Substitutions in a nanobody against ribosomal protein bS6

The starting design is a nanobody modelled against bS6, a protein of the small ribosomal subunit, from Campylobacterota. All structures and effects described here come from computation, with no experiment behind them.

Target sequence: MRKYETMFIVKSTIQPEDIEKQINQVKENITSNGGTIEATDDMGSRQLAYEINKEKRGYYYVIYFEAPTSSILELERLNNINENILRTIFIKYESNKEIGHWQTMADATKKKKTQKEESTTDETTTDKTAVENSNDTTAKPTTDEPVDKSAQEPKSE

Starting nanobody: QVQLQESGGGLVQAGGSLRLSCAASGSTPHILIEGWYRQAPGKQRELVAAIDIFDGPRYANSVKGRFTISRDNAANTVYLQMNSLKPEDTAVYYCNVLQLRSGGPDVDYWGQGTQVTVSS

Numbering runs sequentially along each chain, without an antibody scheme. The nanobody sits mainly on the target's strands. From CDR1, H30 and L32 rest on target M7. From CDR2, F54 lies against target M7, I9, R87, T88 and I89, while D55 forms a salt bridge with R87. From CDR3, L100 touches target M7, M43, R46 and Y60, and D106 pairs with R46. Each mutant is made from the best design so far and compared with it.

1. What happens with R to N at position 58 and L to F at position 100? Predicted binding is greatly reduced, and the mutant is dropped. R58 in CDR2 has no lasting target contact, whereas L100 is well surrounded. A rigid ring may fit poorly there, but the mutant has no reliable pose to confirm this.

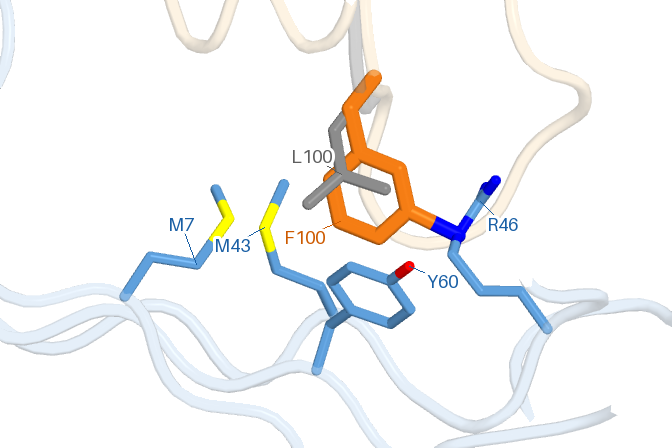
L to F at position 100 beside target M7, M43, R46 and Y60, with the old side chain gray, the new one orange and target residues blue. Only one of the repeated predictions is pictured each time, with dashes for its possible hydrogen bonds; some don't hold up in repeat predictions, and the text doesn't count them.

2. How about T to L at position 28 with I to V at position 53? The pair is predicted to be neutral and is not kept. Neither residue at 28 settles on the target, and the shorter valine only grazes target I89, where isoleucine packs. As the pose shifts, framework N73 and A74 reach target E98 and H101, perhaps compensating.

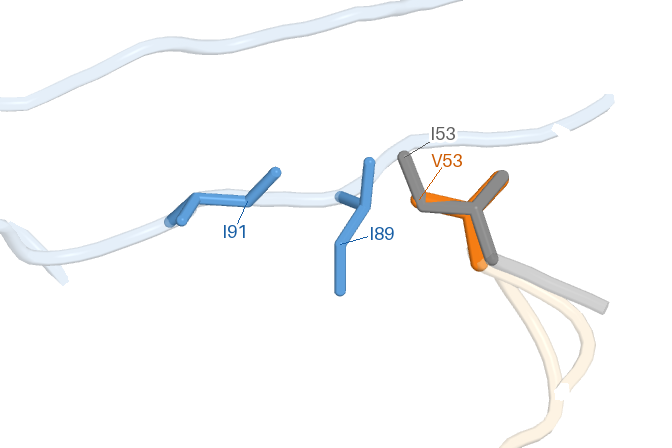
I to V at position 53, with target I89 and I91.

3. What follows from L to N at position 32 and S to G at position 102? The mutant is predicted to bind far more weakly and is discarded, with no trustworthy pose. Polar asparagine probably suits target M7 and Y60 less than leucine does, and glycine lacks the hydroxyl that S102 offers target D41. Either loss could matter.

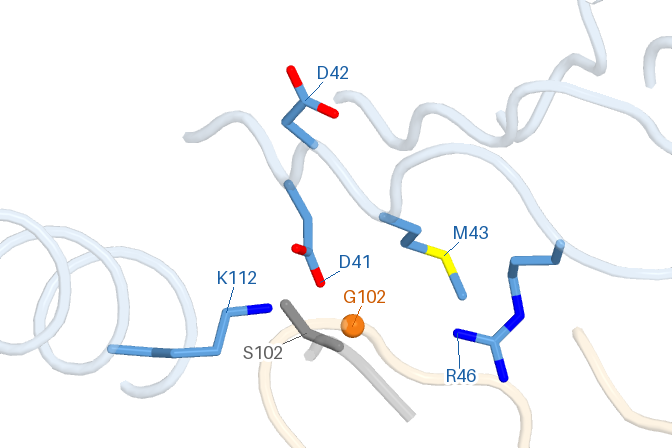
S to G at position 102, with target D41, D42, M43, R46 and K112.

4. What about L to Y at position 32, R to G at position 58 and S to Y at position 102? These are predicted to be strongly deleterious and are left behind. Y32 keeps target M7 but trades Y60 for L48, and G58 brushes target I52. Y102 leaves target D41 and M43 for D42, K112 and a hydrogen bond to K116. In the shifted pose, binder H30 loses M7 and binder D55 loses its hydrogen bond to Y50, so the new contacts may cost more than they bring.

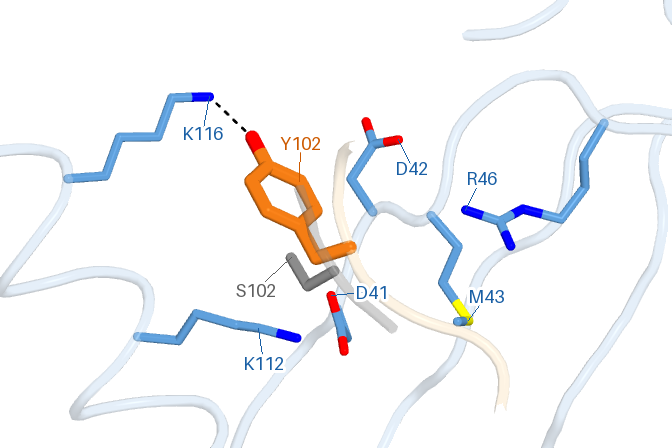
S to Y at position 102, with the old binder laid onto the new pose and target D41, D42, M43, R46, K112 and K116.

5. How does CDR3 respond to R to P at position 101 and D to E at position 106? This is predicted to impair binding, so both are rejected. R101 makes a backbone hydrogen bond to target R46, which P101 loses while only skimming M43. E106 still touches R46, but without the salt bridge. A looser hold on that arginine is a plausible cause.

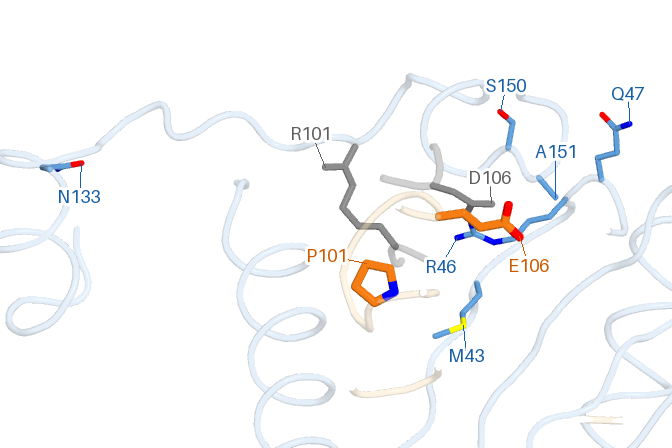
D to E at position 106 and R to P at position 101, with target M43, R46, Q47, N133, S150 and A151.

6. What comes of I to V at position 53, D to E at position 55 and S to K at position 102? The mutant is predicted to bind more tightly and becomes the best design so far. V53 again just reaches target I89, and E55 keeps the R87 salt bridge but leaves Y50. K102 stays on target M43 and swaps the hydrogen bond to D41 for one to the D42 backbone, an acidic stretch that may suit lysine. Binder H30 now bonds to D41 instead of Y64, and F54 gains target Y60. No single substitution can claim the benefit.

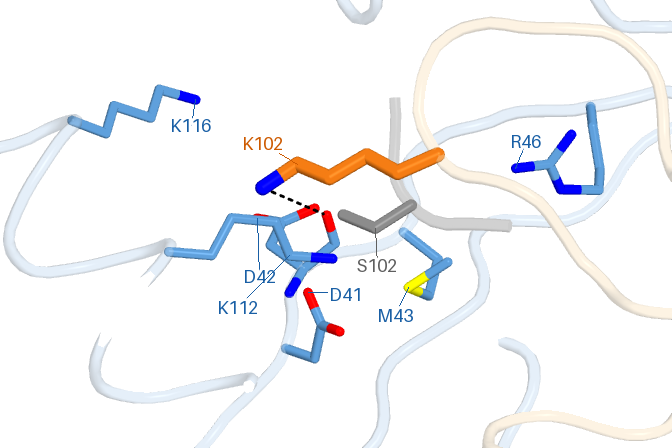
S to K at position 102, with target D41, D42, M43, R46, K112 and K116.

7. What is the effect of P to S at position 29, F to Y at position 54 and R to I at position 101? Predicted binding is essentially unchanged, and none is adopted. Although the pose differs, S29 still touches target M105. Y54 keeps phenylalanine's contacts and adds a hydrogen bond to the target's M7 backbone. I101 preserves the backbone bond to target R46, which needs no particular side chain.

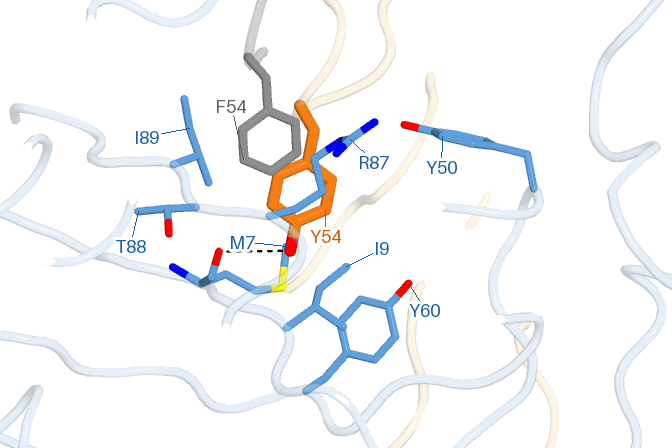
F to Y at position 54, with target M7, I9, Y50, Y60, R87, T88 and I89.

8. And F to R at position 54, N to D at position 96 and G to N at position 104? The mutant is predicted to bind much worse and is set aside, lacking a dependable pose. N96 and G104 have little or no target contact. Suspicion therefore falls on R54, which brings positive charge to a largely nonpolar patch beside target R87.

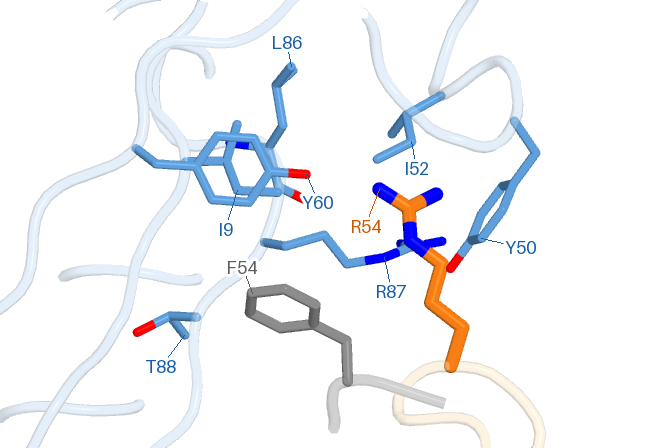
F to R at position 54, laid onto the earlier pose, with target I9, Y50, I52, Y60, L86, R87 and T88.

9. How does F to I at position 54 fare with D to W at position 108? Predicted binding falls sharply, no convincing pose emerges, and the pair is dropped. D108 only grazes target A139 and K140. Isoleucine is nonpolar, but may not cover the surface that F54's flat ring does.

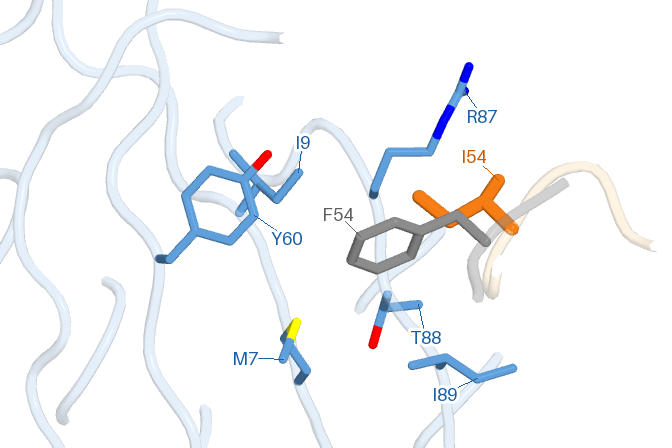
F to I at position 54, laid onto the earlier pose, with target M7, I9, Y60, R87, T88 and I89.

10. What of F to L at position 54 with L to A at position 98? This is predicted to be highly deleterious and is not retained. The pose is again uncertain. Since L98 has no stable target contact, the missing ring is the likelier cause, though alanine could also alter CDR3's shape.

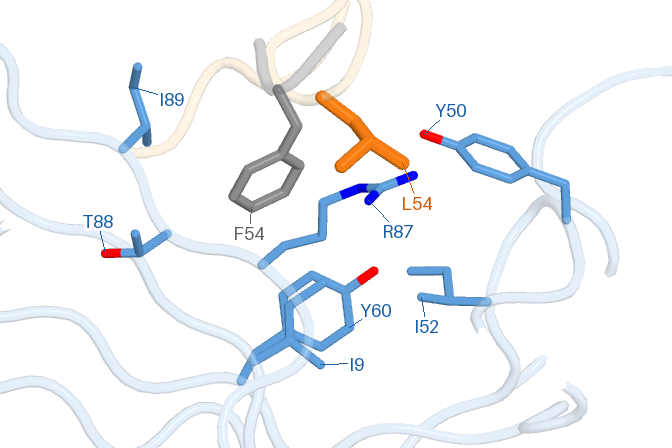
F to L at position 54, laid onto the earlier pose, with target I9, Y50, I52, Y60, R87, T88 and I89.

11. What results from F to P at position 54 and L to F at position 100? The mutant is predicted to bind far worse, has no settled pose and is rejected. Both original residues pack on target M7 and Y60. Proline is small and restricts the backbone, while phenylalanine may crowd leucine's place.

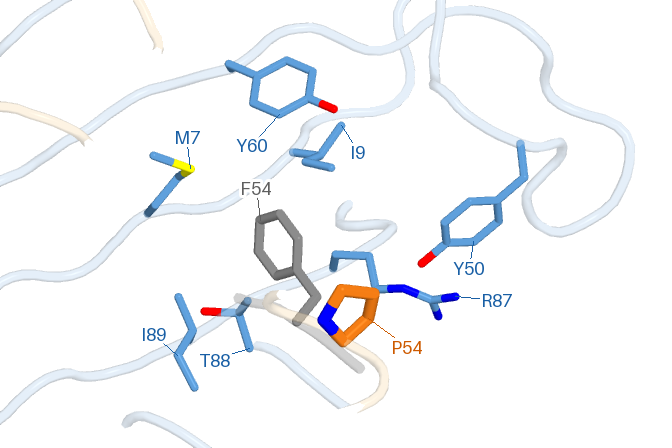
F to P at position 54, laid onto the earlier pose, with target M7, I9, Y50, Y60, R87, T88 and I89.

12. What happens with L to K at position 98 and Q to R at position 99? The pair is predicted to be beneficial and is carried forward. The pose changes, but neither CDR3 position holds a target contact before or after, so their contacts do not explain the gain.

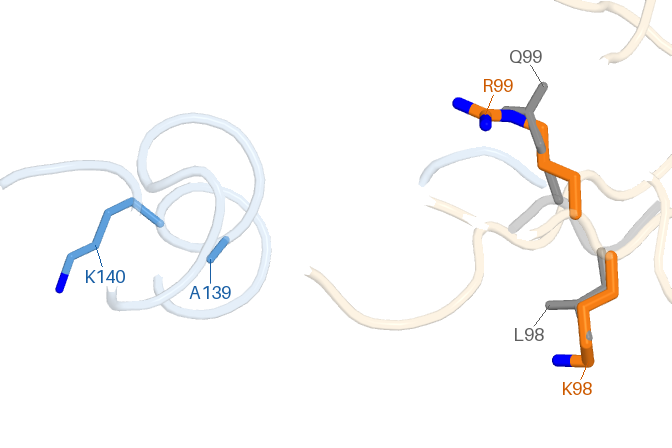
L to K at position 98 and Q to R at position 99, with target A139 and K140.

13. How about V to L at position 53, F to S at position 54 and L to F at position 100? These are predicted to impair binding severely and are discarded, with no credible pose. Beforehand, V53 and F54 both pack on target I89, and L100 on M43, R46 and Y60. Small, polar serine would probably leave much of F54's patch uncovered.

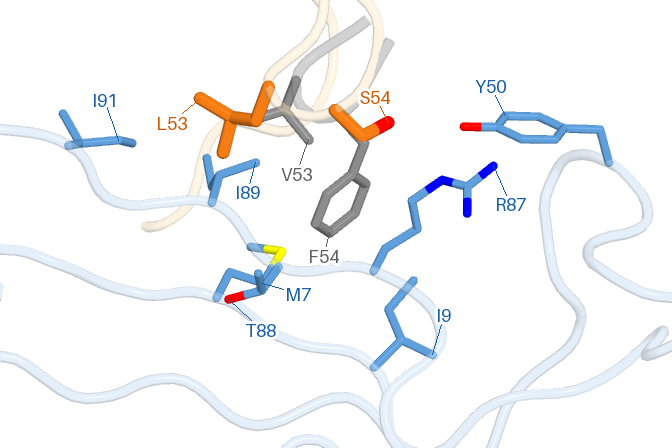
F to S at position 54 and V to L at position 53, laid onto the earlier pose, with target M7, I9, Y50, R87, T88, I89 and I91.

14. What follows from S to L at position 27 and L to W at position 100? Predicted binding is much reduced, and neither stays. L27 still touches target H101 but cannot form serine's hydrogen bond to it. W100 keeps target M43 and R46 but loses Y60. Binder A74 also loses its bond to H101, and binder K102 leaves M43, suggesting that the added bulk displaces the nanobody.

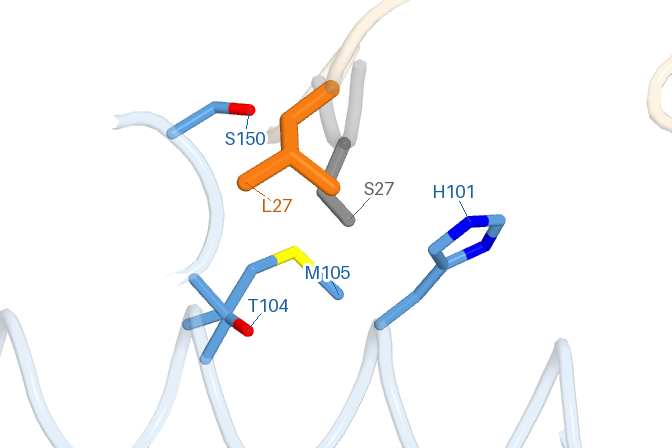
S to L at position 27, with target H101, T104, M105 and S150.

15. What about T to I at position 28 and I to V at position 33? The pair is predicted to improve binding and is kept. Both residues at 28 merely brush target M105, and position 33 makes no lasting contact. The effect may be indirect: in the shifted pose, binder K102 regains its hydrogen bond to the target's D42 backbone, despite nearing the like-charged K116.

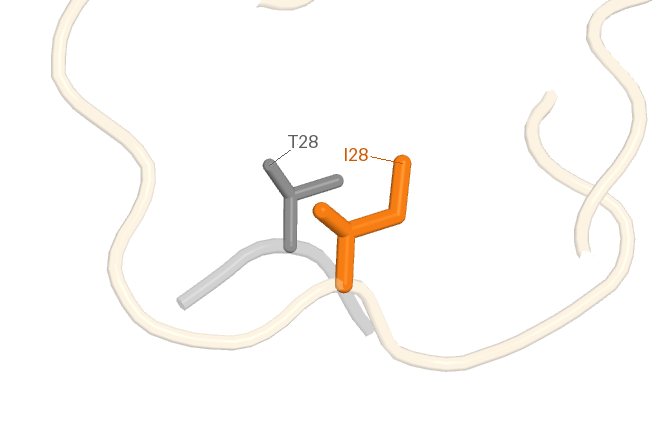
T to I at position 28, with no target residue close enough to be drawn.

The best design overall combines mutants 6, 12 and 15. It has a confidently modelled interface and is predicted to bind far better than the start.

Final nanobody: QVQLQESGGGLVQAGGSLRLSCAASGSIPHILVEGWYRQAPGKQRELVAAIDVFEGPRYANSVKGRFTISRDNAANTVYLQMNSLKPEDTAVYYCNVKRLRKGGPDVDYWGQGTQVTVSS

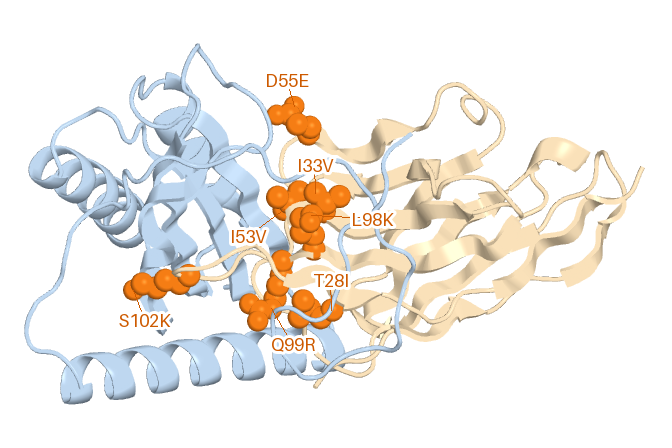
The final complex, with the target pale blue, the binder pale orange and side chains that differ from the start as orange spheres.

Because substitutions always come in groups, the lessons for single positions are inferences. The predictions favor an aromatic ring, F or Y, at binder position 54 on the patch around target M7, I9 and I89. They favor leucine at 100 against target M43, R46 and Y60, and leucine at 32 beside H30 on target M7. Around this core, they favor an acid at 55 for target R87, aspartate at 106 for R46, lysine at 102 by D42, and serine at 27 for H101. They disfavor combinations that remove the ring at 54, put a ring at 100, replace L32 with N or Y, or loosen the hold on target R46.